User: What is the target, and where does the binder sit?

Reply: The target is a bacterial protein containing a pyruvate/ketoisovalerate oxidoreductase catalytic domain. The site combines an exposed strand edge with neighboring helices and loops.

User: Here is the target sequence: MPDKSYTNIVITGVGGQGNVLASQMVALTAAECGFRVTVGETFGASQRGGSVMSHVRLFRHEALGPLIPKGSADIVMGFEPLETLRILKEYGNPGTAVIMNTRPVYPLGVLIGETSYPSLDAVVEVVRRMSRELQTVEATQLAMEAGNAVAANMVMVGALAGSGLLPVAEGDYRRVIAGQFRGEVLDLNLKAFQLGVAAVRPMSIGLVV

And here is the starting minibinder, 73 residues long: MELLKTYNFPGDITVKGFITKNEETGKRVFRLEIEANKIPESQVRAIVKANNDLLAEELKRLEAEEKKEEAKQ

In silico complex, binder last:
Amino acid sequence: MPDKSYTNIVITGVGGQGNVLASQMVALTAAECGFRVTVGETFGASQRGGSVMSHVRLFRHEALGPLIPKGSADIVMGFEPLETLRILKEYGNPGTAVIMNTRPVYPLGVLIGETSYPSLDAVVEVVRRMSRELQTVEATQLAMEAGNAVAANMVMVGALAGSGLLPVAEGDYRRVIAGQFRGEVLDLNLKAFQLGVAAVRPMSIGLVV
Amino acid sequence: MELLKTYNFPGDITVKGFITKNEETGKRVFRLEIEANKIPESQVRAIVKANNDLLAEELKRLEAEEKKEEAKQ
Repeated sequence: MPDKSYTNIVITGVGGQGNVLASQMVALTAAECGFRVTVGETFGASQRGGSVMSHVRLFRHEALGPLIPKGSADIVMGFEPLETLRILKEYGNPGTAVIMNTRPVYPLGVLIGETSYPSLDAVVEVVRRMSRELQTVEATQLAMEAGNAVAANMVMVGALAGSGLLPVAEGDYRRVIAGQFRGEVLDLNLKAFQLGVAAVRPMSIGLVV
Repeated sequence: MELLKTYNFPGDITVKGFITKNEETGKRVFRLEIEANKIPESQVRAIVKANNDLLAEELKRLEAEEKKEEAKQ
């Protein structure tokens, strides 16, 4: 059984994938369940249009240090495959659980033929080898099925909920999501969330704050 | 670490926003600490808005700082 009193979650992707809102939905839901939560957003000049990373730390009793230490991620939720691999290399360890969206976002250099993007299969194989467990999610396709690809972030939040990695019930996530959105946008995001829950198997849950 | 703002919401919900700087990289980390026993559905949007407003303000401040440094070089 784990002895530590906290859980470190890194949410990553590229700009425009809704990383910040996803981290807020996870953080607020955990707070609803009685966790103390810190949310760190890293940003600087190079953050525009590129890599995005949110740190969510859950704890019950003691305030944590200001940053997730390198190599200390318990969970990586990745919206873009190559960015997931990059973050796993810096923040992950063999005990890290990974939930990864499968749709690449190609940078300009790849689109104009100046560089290459590794095959999805190659990325998946390396991520699997570097982590305790990986589940891939076709979150962009599922969001389209829900009504709009913009909701891929809520599919990924649903996958986290369905994985059982956190002691946080699906109903708590739905309640927080319902507090954020209204009308047809709410319907879209709740449907996307539920599709994400259904898209994963339960993962190992020995990591409890 | 510098406390930027404290938000108090109905229902004994406190959100504190902090900023810190990694001295090696110059990158800034915005950090929220959320202390709540329960978050009413009616408060979720307000908390999200408060967080987004602080993040937007800090991003603008960083952009202004970076433009000043570029002008010096």

How do they meet?

Reply: All structures and outcomes described here are computed predictions, not measurements. The binder's third strand pairs with the target's strand, its Phe30, Leu32 and Ile34 making backbone hydrogen bonds to target Glu41, Val39 and Val37. The binder's helix runs from target Gly179 past Leu28 to Phe43.

User: What does isoleucine 19 to methionine do?

Reply: Ile19, in the binder's second strand, only grazes target Phe43. Predicted binding is about the same. Methionine rests more fully against that ring, apparently to little benefit, and the starting design stays.

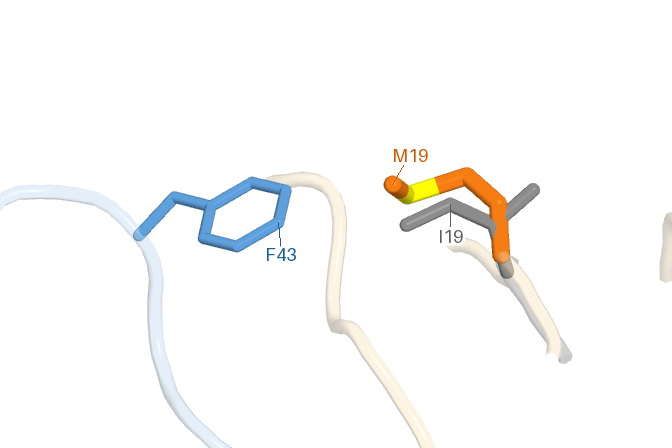
Isoleucine 19 to methionine beside target Phe43, with the old side chain gray, the new one orange and target residues blue. Dashes in these pictures mark polar contacts in a single prediction; the description keeps to bonds found in a majority of the models.

User: And leucine 59 to serine?

Reply: Leu59, on the binder's helix, also brushes target Phe43. The predicted effect is neutral, so leucine stays. Serine touches the ring, while binder Ile39 loses a backbone hydrogen bond to target Glu32.

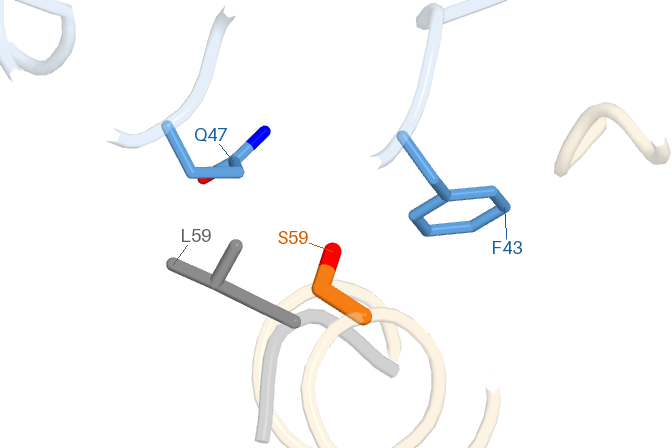
Leucine 59 to serine, near target Phe43 and Gln47.

User: What about arginine 31 to methionine?

Reply: Arg31, in the binder's pairing strand, lies against target Thr38 and Pro66 and hydrogen-bonds to the backbone of Leu64. The mutation is predicted to improve binding and is carried forward. Methionine gives up the hydrogen bond but keeps both other contacts, which suggests this patch prefers a nonpolar side chain to a charged one.

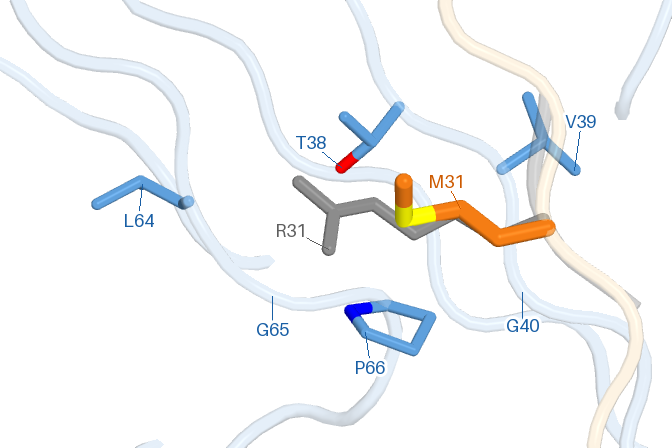
Arginine 31 to methionine, with target Thr38, Leu64 and Pro66.

User: How does phenylalanine 30 to asparagine fare?

Reply: Binder Phe30 pairs with the backbone of target Glu41 and leans on target Phe43. This variant is expected to be a weaker binder than the best design so far and is dropped. Asparagine keeps the backbone bond but loses Phe43, so the contact between the rings probably matters.

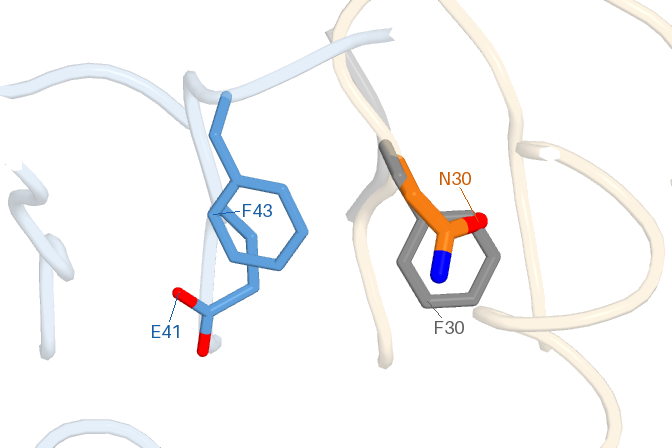
Phenylalanine 30 to asparagine, facing target Glu41 and Phe43.

User: What happens with the binder's glutamate 41 to glutamine?

Reply: This residue, early in the helix, touches target Ala178 and Gly179. The model sees no real change in binding, and glutamate stays. Glutamine holds those contacts and adds a hydrogen bond to the backbone of target Arg175, which may merely replace a bond to water.

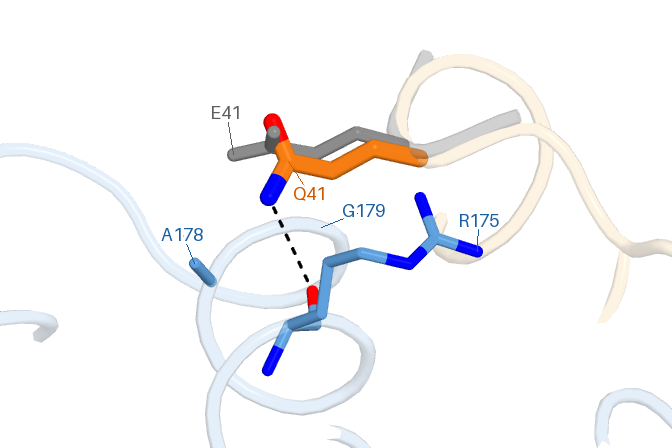
Glutamate 41 to glutamine, near target Arg175, Ala178 and Gly179.

User: And valine 44 to arginine?

Reply: Val44, on the binder's helix, nestles against target Val176, Gly179 and Gln180. The mutation is predicted to impair binding severely and is discarded. The binder can no longer be placed reliably, so there are no new contacts to describe. A long, charged side chain probably cannot fit where the helices approach so closely.

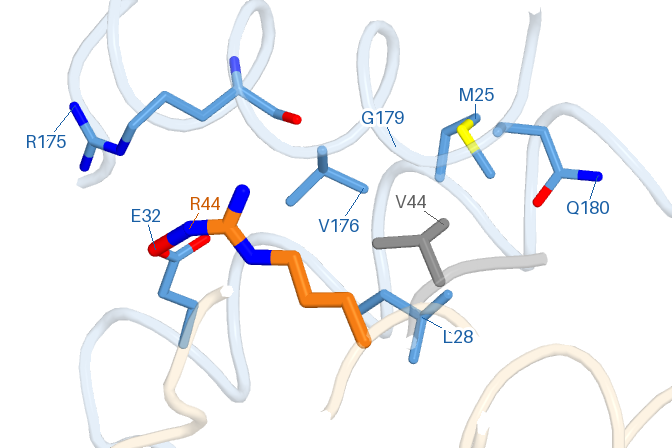
Valine 44 to arginine, among target residues including Val176, Gly179 and Gln180.

User: What does leucine 32 to tyrosine do?

Reply: Leu32, midway along the binder's pairing strand, holds target Val39 through the backbone alone. The predicted effect is large and positive, making this the best design so far. Tyrosine keeps the pairing and also settles against Val39, while binder Ile34 gains contact with target Ala27 and Ala31. The larger ring plausibly fills spare room and seats the strand better.

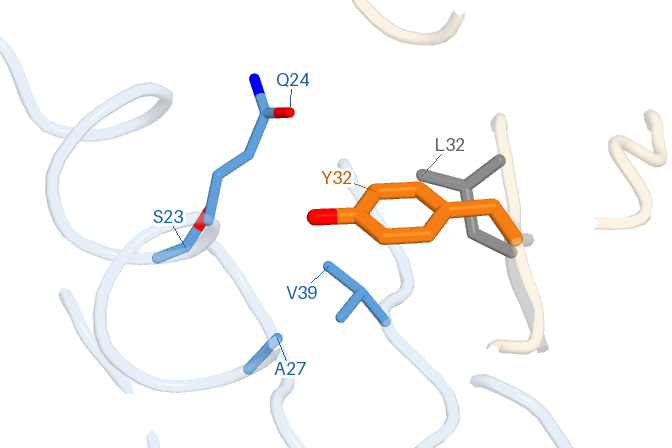
Leucine 32 to tyrosine, with target Ser23, Gln24, Ala27 and Val39.

User: What about glutamate 58 to phenylalanine?

Reply: In the best design so far, Glu58 on the binder's helix has no lasting target contact. The mutation is predicted to strengthen binding and is kept. Phenylalanine lightly touches target Phe43. A nonpolar neighbor may suit that ring better than a carboxylate, though so faint a contact explains the gain only partly.

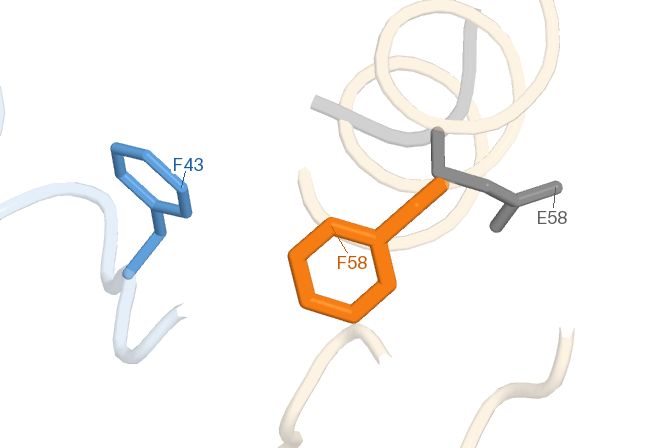
Glutamate 58 to phenylalanine, beside target Phe43.

User: And isoleucine 39 to tyrosine?

Reply: Ile39, in the loop before the binder's helix, rests on target Leu28, Ala31 and Glu32, and its backbone hydrogen-bonds to Glu32. This variant is far less likely to bind, by the model, so isoleucine stays. Tyrosine adds a hydrogen bond to the backbone of Leu28 but loses Ala31. Its ring may fit this helix surface poorly, though the contact changes look small for such a loss.

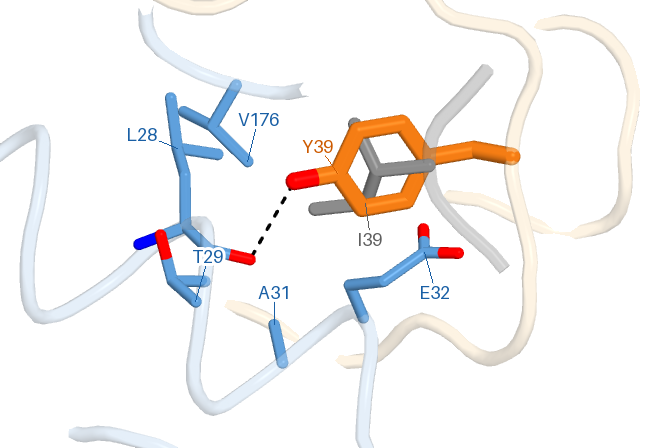
Isoleucine 39 to tyrosine, near target Leu28, Ala31 and Glu32.

User: What if isoleucine 39 to methionine comes with valine 44 to tyrosine?

Reply: Binder Ile39 covers target Leu28, Ala31 and Glu32, while binder Val44 meets target Val176, Gly179 and Gln180. Together the mutations are predicted to weaken binding greatly, and neither is kept. Methionine retains its neighbors but loses the backbone bond to Glu32. Tyrosine leaves Gln180 and reaches Leu28, Arg175 and Glu32, hydrogen-bonding to the last, while binder Glu41 comes away from target Ala178 and Gly179. Bulk at position 44 may push the helices apart, consistent with the arginine trial, but the blame cannot be assigned to either mutation alone.

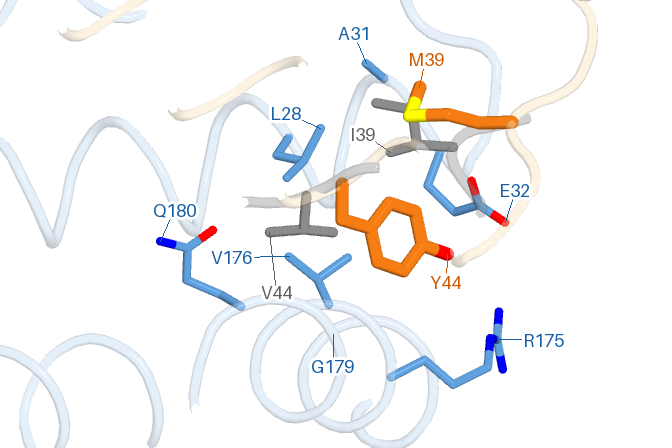
Isoleucine 39 to methionine and valine 44 to tyrosine, with target Leu28, Glu32, Val176 and Gly179.

User: How does glutamate 23 to proline fare?

Reply: Glu23 sits in a binder loop with no regular target partner. Expected binding is essentially unchanged, and the mutation is left out. Proline finds no partner either, and the loop seems to tolerate its rigidity.

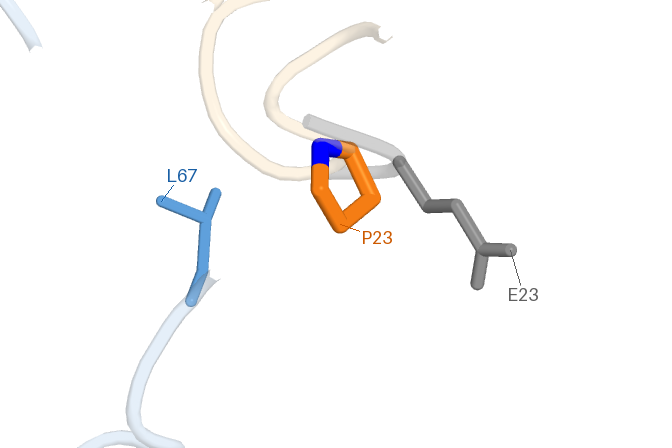
Glutamate 23 to proline, with target Leu67.

User: And leucine 59 to isoleucine?

Reply: Binder Leu59 now lies against target Phe43. The predicted effect is negligible, so leucine stays. Isoleucine loses the contact, which, together with the serine trial, suggests this position contributes little.

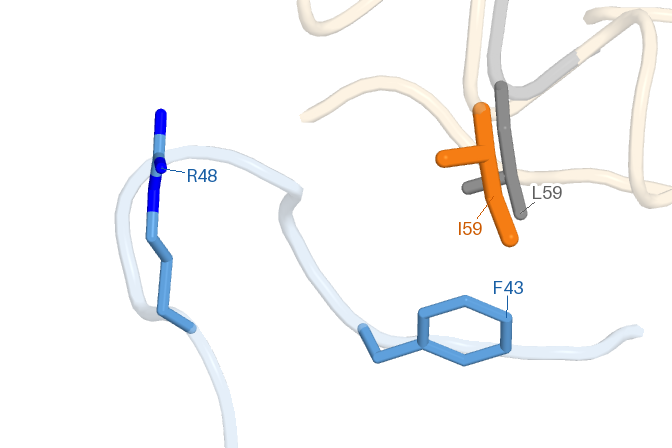
Leucine 59 to isoleucine, near target Phe43 and Arg48.

User: What does lysine 27 to alanine do?

Reply: Lys27, early in the binder's third strand, makes no consistent target contact. The variant is about as likely to bind, by the model, and is not adopted. Alanine makes none either, so the side chain appears dispensable at the interface.

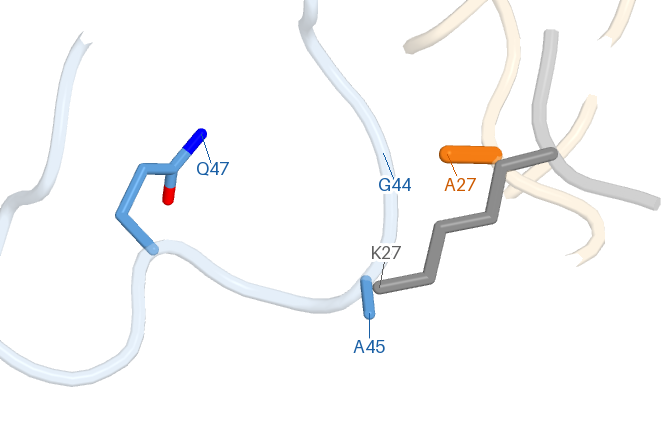
Lysine 27 to alanine, near target Gly44, Ala45 and Gln47.

User: What about methionine 31 to valine with asparagine 51 to isoleucine?

Reply: Binder Met31 touches target Thr38 and Pro66, and Asn51, on the binder's helix, skims target Gln24. The result is expected to be a stronger binder and becomes the best design so far. Valine keeps only Pro66, and isoleucine brushes Gln24 and Leu28. Binder Met1 and Glu35 also pick up target Pro66 and Arg36, respectively. Valine generally favors strands, and isoleucine may suit the nonpolar Leu28, but this trial cannot separate their contributions.

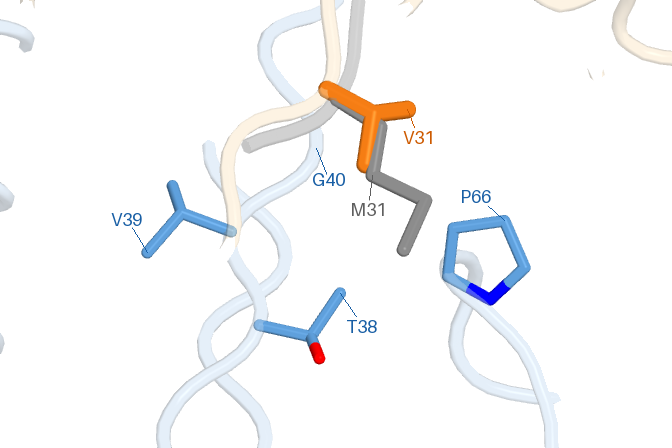
Methionine 31 to valine, with target Thr38, Val39, Gly40 and Pro66.

User: And alanine 50 to valine?

Reply: Ala50, on the binder's helix, does not engage the target. Predicted binding holds level, and alanine stays. Valine is also out of reach, which probably explains the indifference.

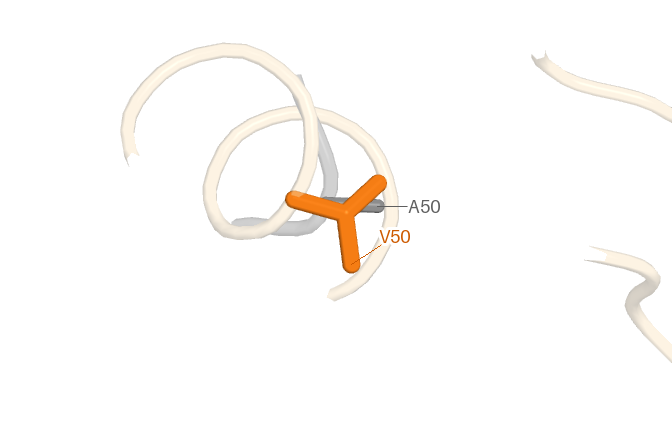
Alanine 50 to valine, with no target residue close enough to show.

User: What happens with glutamate 24 to aspartate?

Reply: Glu24, in a binder loop, forms a salt bridge with target Lys70 but lies near the like-charged target Glu90. No appreciable change in binding is predicted, so glutamate remains. Aspartate keeps the bridge and avoids Glu90, while binder Ile39 loses target Ala31. These shifts may be minor or may cancel.

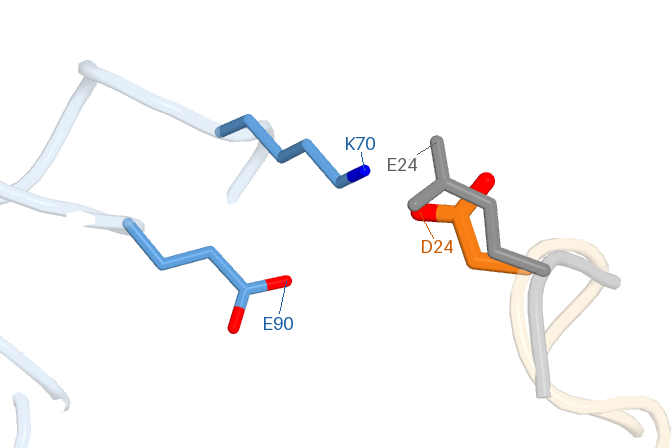
Glutamate 24 to aspartate, with target Lys70 and Glu90.

User: How about tyrosine 32 to glutamine with glutamate 41 to tryptophan?

Reply: Binder Tyr32 pairs with and rests against target Val39, and binder Glu41 touches target Ala178 and Gly179. The predicted effect is negative, and both mutations are dropped. Glutamine preserves the Val39 contacts, but binder Glu33 loses target Thr38, and binder Ile34 loses target Ala27 and Ala31. Tryptophan keeps only Gly179. Removing the ring may unseat the strand, although tryptophan could share responsibility.

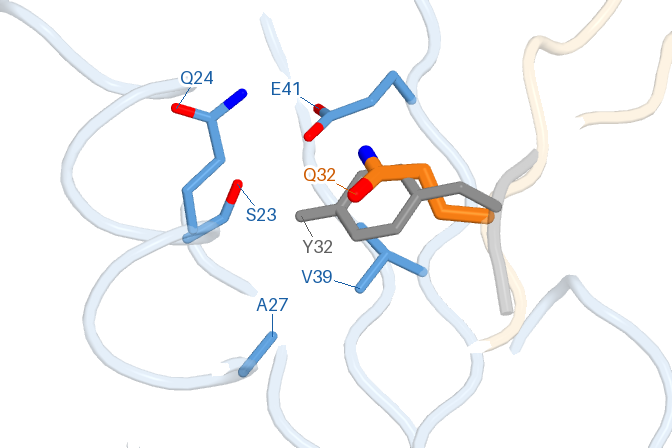
Tyrosine 32 to glutamine, near target Gln24, Ala27 and Val39.

User: Which design is best overall?

Reply: It is the one combining arginine 31 to valine, leucine 32 to tyrosine, asparagine 51 to isoleucine and glutamate 58 to phenylalanine. It is expected to be a far stronger binder than the start, and its interface is modelled with confidence.

Its sequence is: MELLKTYNFPGDITVKGFITKNEETGKRVFVYEIEANKIPESQVRAIVKAINDLLAEFLKRLEAEEKKEEAKQ

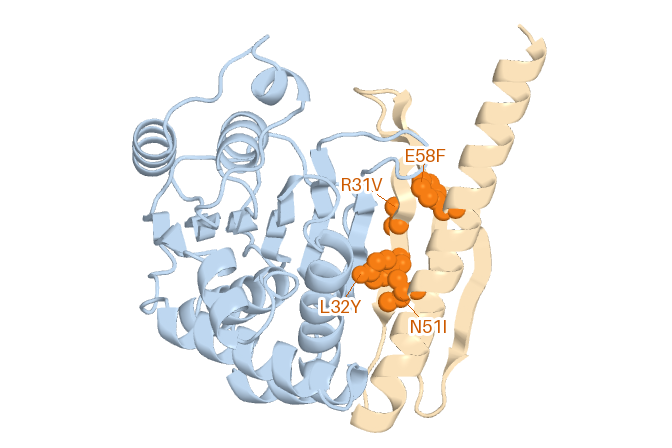
The final complex, with the target pale blue, the binder pale orange and side chains that differ from the start as orange spheres.

User: What does this target want from a binder?

Reply: The predictions favor a strand paired with target Val37, Val39 and Glu41, carrying aromatic rings at binder positions 30 and 32 and a nonpolar side chain at 31, next to target Pro66. Binder Ile34 extends that surface onto the neighboring target helix. Near target Phe43, they prefer phenylalanine to glutamate at position 58. Isoleucine at 51 is supported only alongside valine at 31.

Against the target's helices, they favor the compact, branched Ile39 and Val44. The things to avoid are tyrosine at 39, long or bulky side chains at 44, and trading the strand's rings for polar amides, most clearly at 30. Extra hydrogen bonds do not by themselves improve predicted binding, and the mutations tried at binder positions 19, 23, 24, 27, 50 and 59 make little difference.